Biochemist: The target is a bacterial STAS/SEC14 domain-containing protein, with this sequence: MQGSVWVELSGGIVIARFRGEPTEALLRETQERVLVLLQDTTRRKVLYDALEMEPPSVELTLIQQQLSEEIHKIGVKVALLVPNSRLAYLSRLAFGAGNYRVFYNDLGEAIAWLMAD

The starting minibinder is: MLAEAERKERRIIALAQIVSADLSRGRVSREGERAVREIIRNLEEIIDLYDRQDPEEGAEVIARLARILGGLFRRLREYEERRRRARAAA

Folding the sequences together gives this model.
Amino acid sequence: MQGSVWVELSGGIVIARFRGEPTEALLRETQERVLVLLQDTTRRKVLYDALEMEPPSVELTLIQQQLSEEIHKIGVKVALLVPNSRLAYLSRLAFGAGNYRVFYNDLGEAIAWLMAD
Amino acid sequence: MLAEAERKERRIIALAQIVSADLSRGRVSREGERAVREIIRNLEEIIDLYDRQDPEEGAEVIARLARILGGLFRRLREYEERRRRARAAA
């Protein structure tokens, strides 16, 4: 298996950390786990850590766009942690309708933004 | 400013109108299907161009395109899901 995800609740933030090549199945699994963990916190904050993620195709990114609509509807603040401009563009395509922000290689800034309300 | 990327953006918007018209008629034609594939291809190319040449401008362009296309892709996915259910029920 080339891609994997680790999903956890830490300090009131749901964190999904991707590694390797994502698939539709991986994105849908991640979405289910994120939604479950969001029920365990009142903060409604998610960090997607894509620092070790291989960039998906536009087609796969559009699947994430569909999934992210569900996140946006419940008022979740989303931080995208990315290593380069290509993943930043794909993140904007996937999350562009919602309350999101993209951070380049800066976990601390992403957390600070999420916690600032 | 990338003139090639601007032409591709205008092309995407025109193609989106074709798909939107089809969705309003309740059926995506062969032309509409080709338009969707061409939109995706042009998005890949725009991403490649801006990633190489002007990343800051690319961020703004992709955010704008995401807003323009988000509703269209949602409608297309809903159309495809309805079609899949109708075939499964038959």
């Amino acid at each position: 298996m080339q891609g994997s995800v680790w999903v956890e609740l830490s300090g009131g933030i749901v964190i999904a950390r991707f590694r390797g090549e994502p698939t539709e199945a991986l994105l849908r699994e991640t979405q289910e786990r994120v939604l479950v963990l969001l029920q365990d916190t009142t903060r409604r904050k998610v960090l997607y850590d894509a620092l070790e993620m291989e960039p998906p195709s536009v087609e796969l990114t559009l699947i994430q766009q569909q999934l992210s609509e569900e996140i946006h509807k419940i008022g979740v603040k989303v931080a995208l942690l990315v290593p380069n401009s290509r993943l930043a563009y794909l993140s904007r395509l996937a999350f562009g309708a919602g309350n999101y922000r993209v951070f380049y290689n800066d976990l601390g800034e992403a957390i600070a933004w999420l916690m600032a309300d | 400013m990338l003139a090639e990327a601007e032409r591709k953006e205008r092309r995407i918007i025109a193609l989106a109108q074709i798909v939107s018209a089809d969705l309003s008629r309740g059926r995506v034609s062969r032309e509409g299907e080709r338009a969707v594939r061409e939109i995706i291809r042009n998005l890949e190319e725009i991403i490649d161009l801006y990633d190489r040449q002007d990343p800051e401008e690319g961020a703004e362009v992709i955010a704008r395109l995401a807003r323009i296309l988000g509703g269209l892709f949602r409608r297309l996915r809903e159309y495809e899901e309805r079609r899949r259910r109708a075939r499964a029920a038959a």

Structural biologist: All the structures and binding effects here are computed predictions, and none is a measurement.

Biochemist: What does the binder substitution P55L do?

Structural biologist: It leaves predicted binding about the same. This loop residue hydrogen bonds to target Y89 through its backbone, which leucine can do as well as proline. The starting design remains the parent sequence, the one we build on.

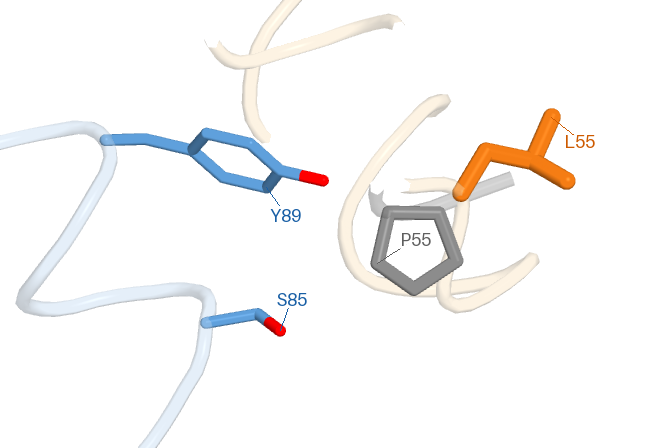
P55L near target S85 and Y89, with the old side chain gray, the new one orange and target residues blue. In every panel, a dashed line is a polar contact in that particular model; some don't hold up in repeat predictions, and the text doesn't count them.

Biochemist: What about A66Y+R67T+R74N, in helix 3?

Structural biologist: That is predicted to impair binding severely, and the binder can't be placed reliably. In the parent sequence, A66 rests against target L93, R67 grazes target G96, and R74 forms a salt bridge with target E69. Tyrosine may be too bulky, and asparagine lacks the charge, but their effects can't be separated.

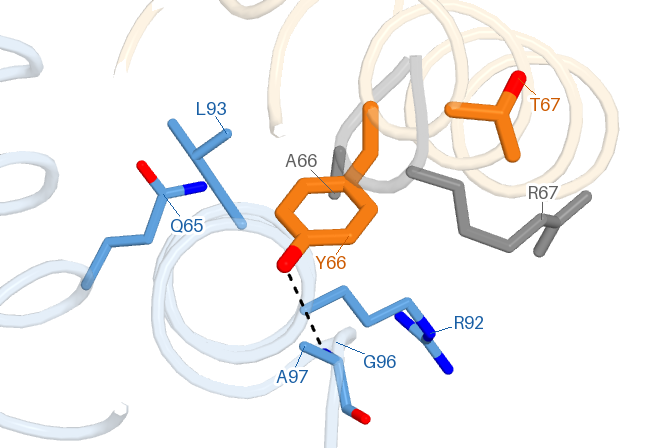
A66Y+R67T with target Q65, R92, L93, G96 and A97.

Biochemist: And A63V+R74I?

Structural biologist: This pair, too, is predicted to impair binding greatly. Binder A63 only brushes target Y100, while valine lies against target R92. Binder I74 still touches target E69 but can't form the salt bridge, and binder R77 loses its hydrogen bond to target Q65. Those polar losses may outweigh the added packing.

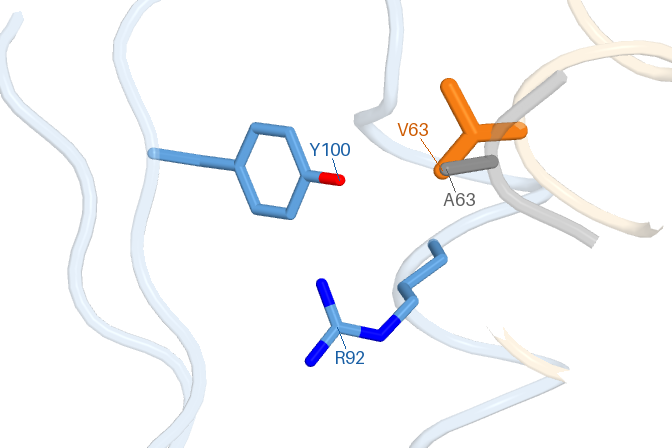
A63V beside target R92 and Y100.

Biochemist: How does Y50F fare, in helix 2?

Structural biologist: It is predicted to improve binding and joins the parent sequence. Either ring sits against target Y89, so the hydroxyl seems dispensable. The benefit may come from nearby adjustments: the backbone of binder D54 gains a hydrogen bond to target Y89, although binder I47 loses contact with that residue.

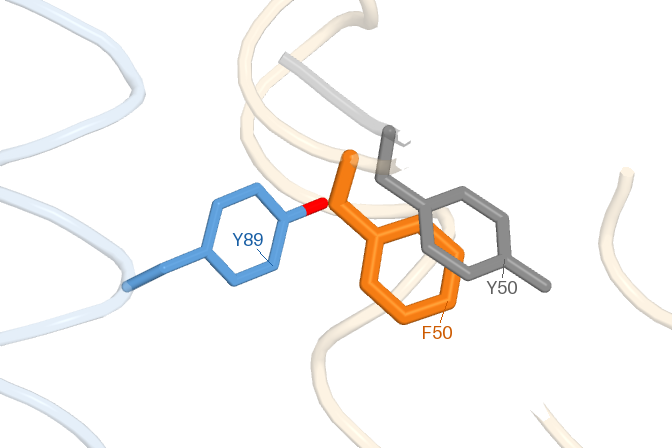
Y50F beside target Y89.

Biochemist: What happens with A59S+R74K?

Structural biologist: The design is predicted to impair binding, so it is set aside. Binder A59 nestles against target R92, which serine hardly contacts. Lysine keeps the charge at binder position 74 but loses the salt bridge to target E69, perhaps because of its shorter reach. Either loss could matter.

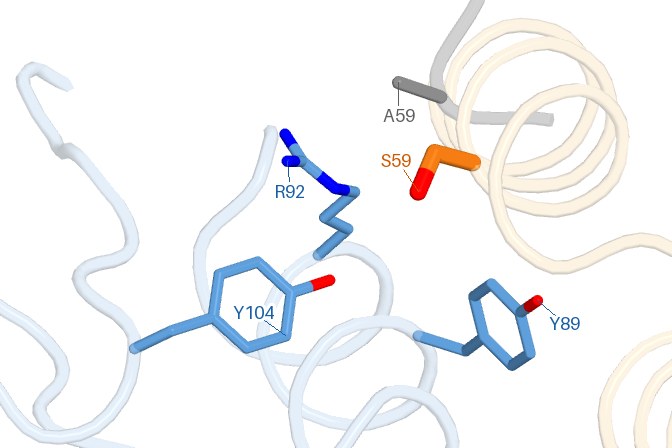
A59S with target Y89, R92 and Y104.

Biochemist: And D51A+A63E?

Structural biologist: Together they are predicted to improve binding, and both carry forward. Binder A63 has no stable contact in the parent sequence, whereas glutamate forms a salt bridge with target R92 and both touches and hydrogen bonds to target Y100. Alanine at binder position 51 gives up a salt bridge and a hydrogen bond to target R86 but stays against it. The glutamate plausibly outweighs that loss, though neither substitution appears alone.

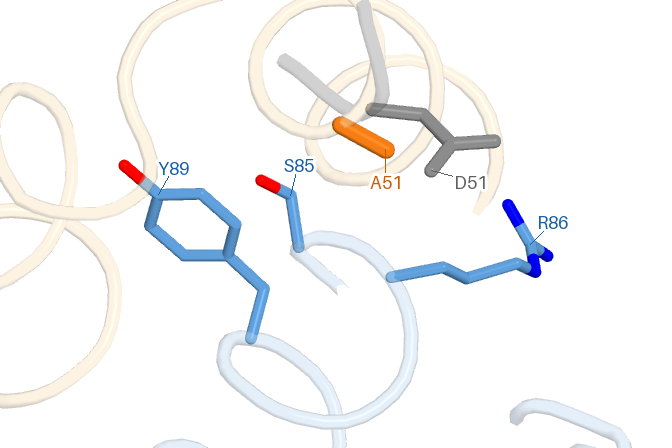
D51A with target S85, R86 and Y89.

Biochemist: What comes of Q53L+G70K+R77F?

Structural biologist: This combination is predicted to improve binding and becomes the parent sequence. In the binder's loop, L53 gains a backbone hydrogen bond to target S85. In helix 3, K70 reaches target A97 and forms a salt bridge with target E69, where glycine makes little contact. Binder F77 lies against target Q66, giving up arginine's hydrogen bond there and its salt bridge to target E24, but also removing a positive charge near target R28. Any of these changes could contribute.

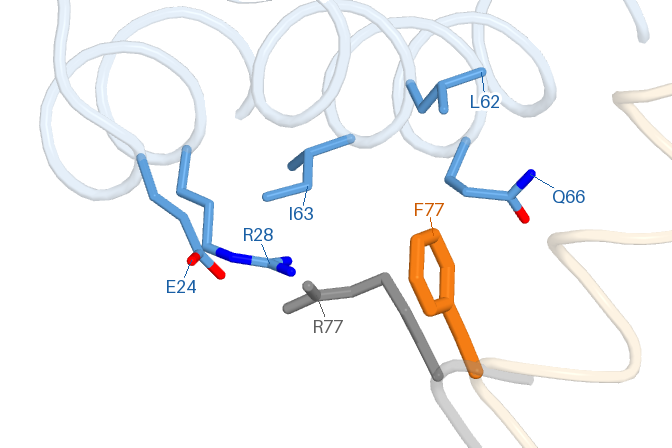
R77F with target E24, R28, L62, I63 and Q66.

Biochemist: What does E44Q do?

Structural biologist: Predicted binding hardly moves, and the parent sequence keeps E44. Both side chains lean on target V58 from helix 2, which suggests that this contact doesn't need the charge.

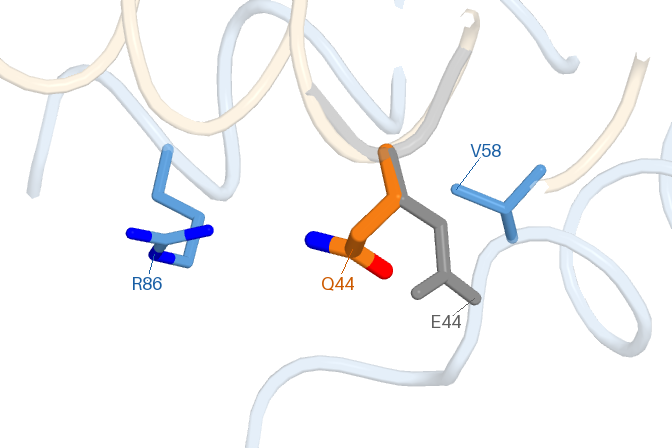
E44Q near target V58 and R86.

Biochemist: How about P55D+A66E+K70F?

Structural biologist: Those are predicted to impair binding sharply. Binder L53, D54 and E56 lose backbone hydrogen bonds to target S85 or Y89, and position 55 lets go of target R92 and Y104. Binder E66 puts a charge against target L93, G96 and A97, a nonpolar patch where shedding water is probably costly. Binder F70 also forfeits the salt bridge to target E69, so there are several possible causes.

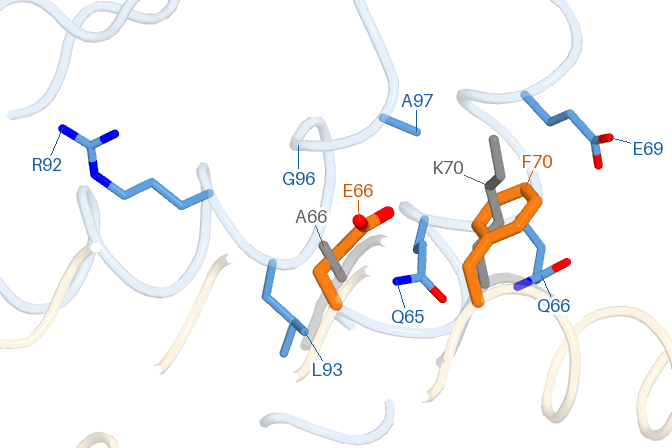
A66E+K70F with target residues including Q65, E69, L93, G96 and A97.

Biochemist: And K70P by itself?

Structural biologist: Binding is predicted to stay about the same, so K70 remains. Proline touches target Q65 and E69 without lysine's salt bridge, suggesting that the bridge is dispensable. Proline often disrupts helices, and the contacts don't explain why it is tolerated here.

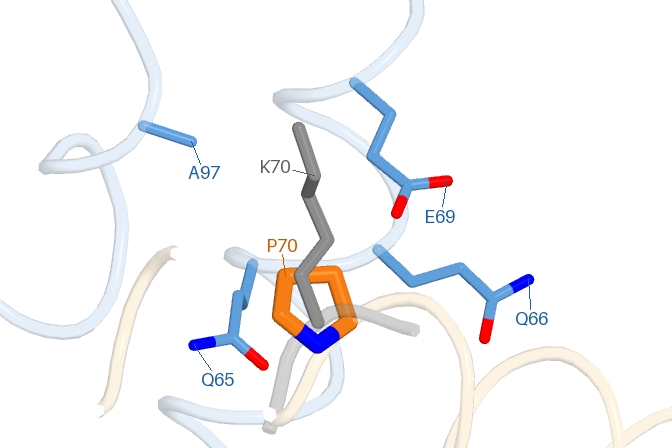
K70P with target Q65, Q66, E69 and A97.

Biochemist: What about D48N?

Structural biologist: It makes little difference to predicted binding and isn't adopted. The salt bridge from helix 2 to target R86 becomes a hydrogen bond, so a neutral polar partner apparently suffices.

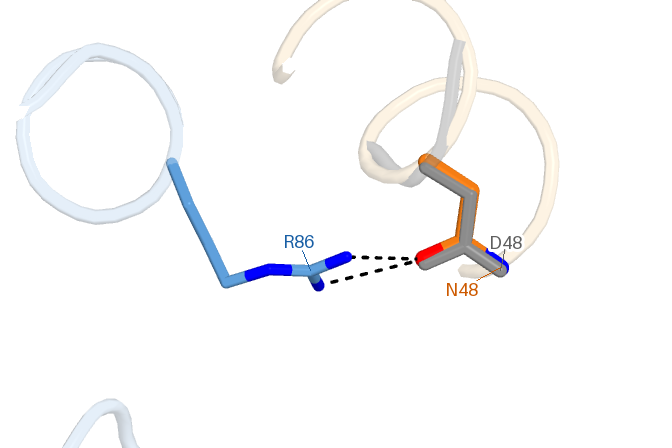
D48N beside target R86.

Biochemist: How does F73D+R74K fare?

Structural biologist: It is predicted to impair binding. Binder F73 covers target L62, and the short, charged aspartate scarcely reaches that leucine. Binder position 74 has only a glancing contact in this parent sequence and in the new design, so the lost hydrophobic packing is the likelier cause, though it isn't isolated.

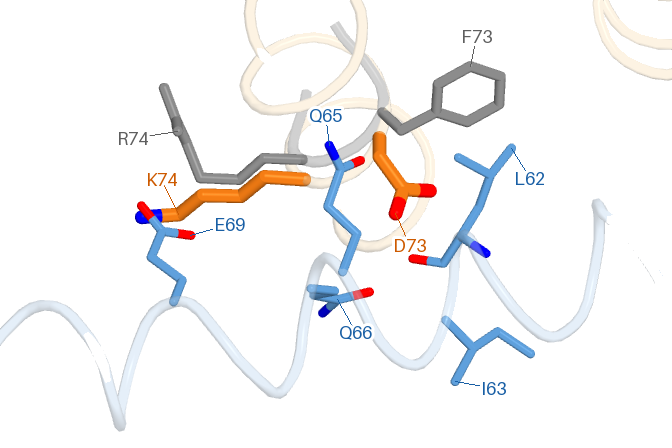
F73D+R74K with target L62, I63, Q65, Q66 and E69.

Biochemist: And E56R+F73K?

Structural biologist: That design is predicted to impair binding severely, with no trustworthy bound arrangement to inspect. Judging from the parent sequence, lysine would put a charge by hydrophobic target L62. Binder E56 bonds to target Y89 through its backbone, and arginine there might disturb the loop or repel target R92.

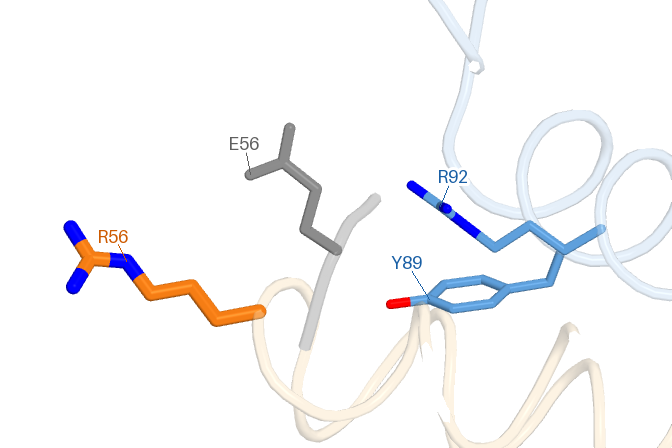
E56R laid onto the parent sequence's pose, with target Y89 and R92.

Biochemist: What does K70T do?

Structural biologist: The prediction is essentially unchanged binding, and the parent sequence stands. Like proline, threonine contacts target Q65 and E69 without a salt bridge, again suggesting that this binder position doesn't need a positive charge.

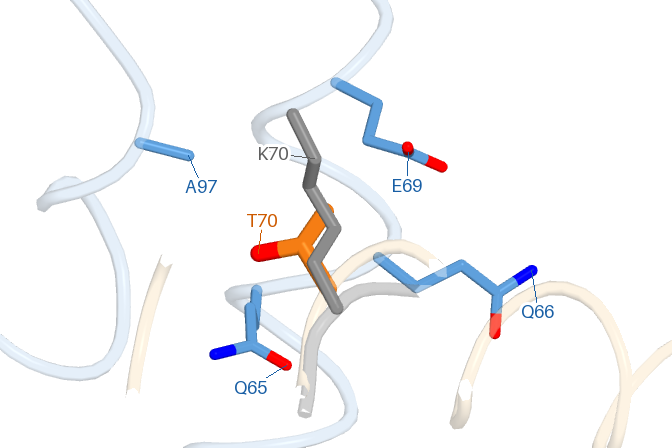
K70T with target Q65, Q66, E69 and A97.

Biochemist: What happens with D48Q+P55N+L69Q?

Structural biologist: They are predicted to impair binding greatly, leaving the binder's placement uncertain. In the parent sequence, D48 pairs with target R86, P55 meets target Y89, R92 and Y104, and L69 only skims target Q65. Positions 48 and 55 each tolerate another substitution, so the contacts offer no clear explanation. Losing the leucine might unsettle the binder's own fold, but that is conjecture.

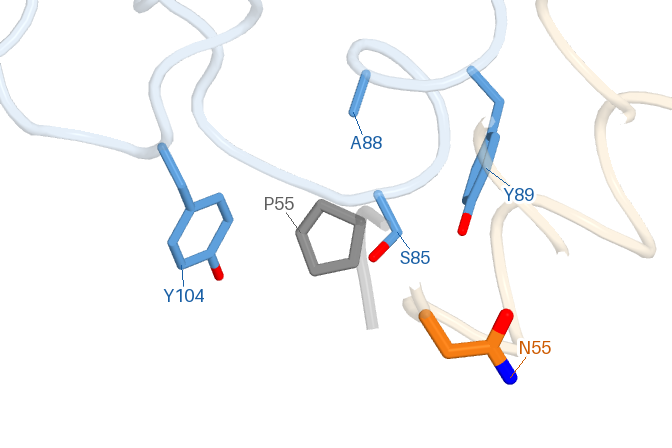
P55N laid onto the parent sequence's pose, with target S85, A88, Y89 and Y104.

Biochemist: And I40Y+P55D+F73M?

Structural biologist: Predicted binding is about level, so none is kept. Binder Y40 retains isoleucine's contacts with target V58 and E59 and adds target L62, which the hydrophobic binder M73 still covers. The loop loses backbone hydrogen bonds, as in the earlier P55D design, while binder E44 gains a salt bridge to target R86. Gains may offset losses, and the comparison hints that P55D alone doesn't explain that earlier drop.

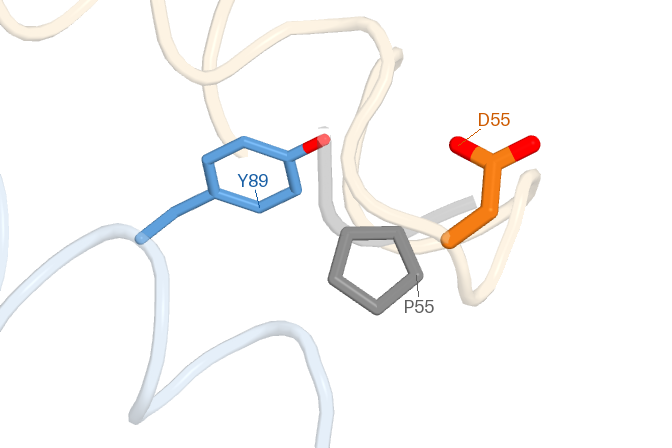
P55D near target Y89, with the old binder laid onto the new pose.

Biochemist: What about F50L?

Structural biologist: No appreciable change in binding is predicted, and F50 stays. Leucine also rests against target Y89, so a nonpolar side chain seems sufficient without an aromatic ring.

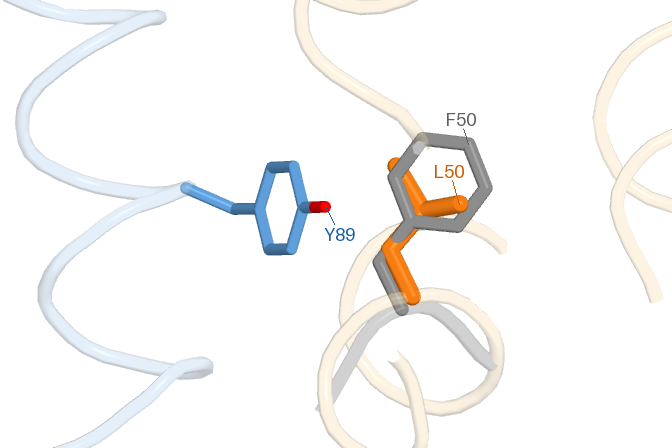
F50L beside target Y89.

Biochemist: Which design is best overall?

Structural biologist: The one carrying Y50F+D51A+Q53L+A63E+G70K+R77F. It is predicted to bind far better than the start, with a confidently modelled interface. Its sequence is: MLAEAERKERRIIALAQIVSADLSRGRVSREGERAVREIIRNLEEIIDLFARLDPEEGAEVIERLARILKGLFRRLFEYEERRRRARAAA

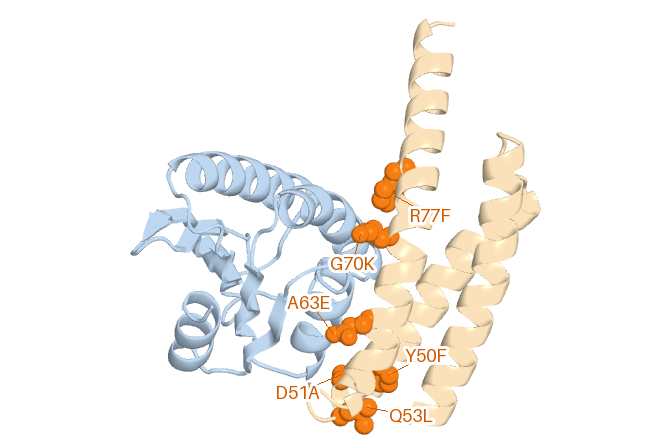
The final complex, with the target pale blue, the binder pale orange and side chains that differ from the start as orange spheres.

Biochemist: So what does this target want from a binder?

Structural biologist: The predictions favor nonpolar contacts from helices 2 and 3, supported by polar partners for the target's arginines. Binder I40 and L43 cover target V58, while binder I47, F50 and I62 gather around target Y89, which also hydrogen bonds to the backbone of binder residues 54 to 58. Binder position 50 does better with phenylalanine or leucine than tyrosine, and position 73 appears to need a hydrophobe, such as phenylalanine or methionine, against target L62.

Aspartate or asparagine at binder position 48 suits target R86. Binder E63, facing target R92 and Y100, is favored together with A51, and binder F77 together with L53 and K70. Binder positions 44, 55 and 70 tolerate some variation.

The predictions disfavor designs with a charge at binder position 73, or with a bulky or charged replacement for binder A66 beside target L93 and G96. Every design replacing binder R74 also fares worse, although its final contact is marginal. All these warnings come from combined substitutions, so the blame on any single position remains an inference.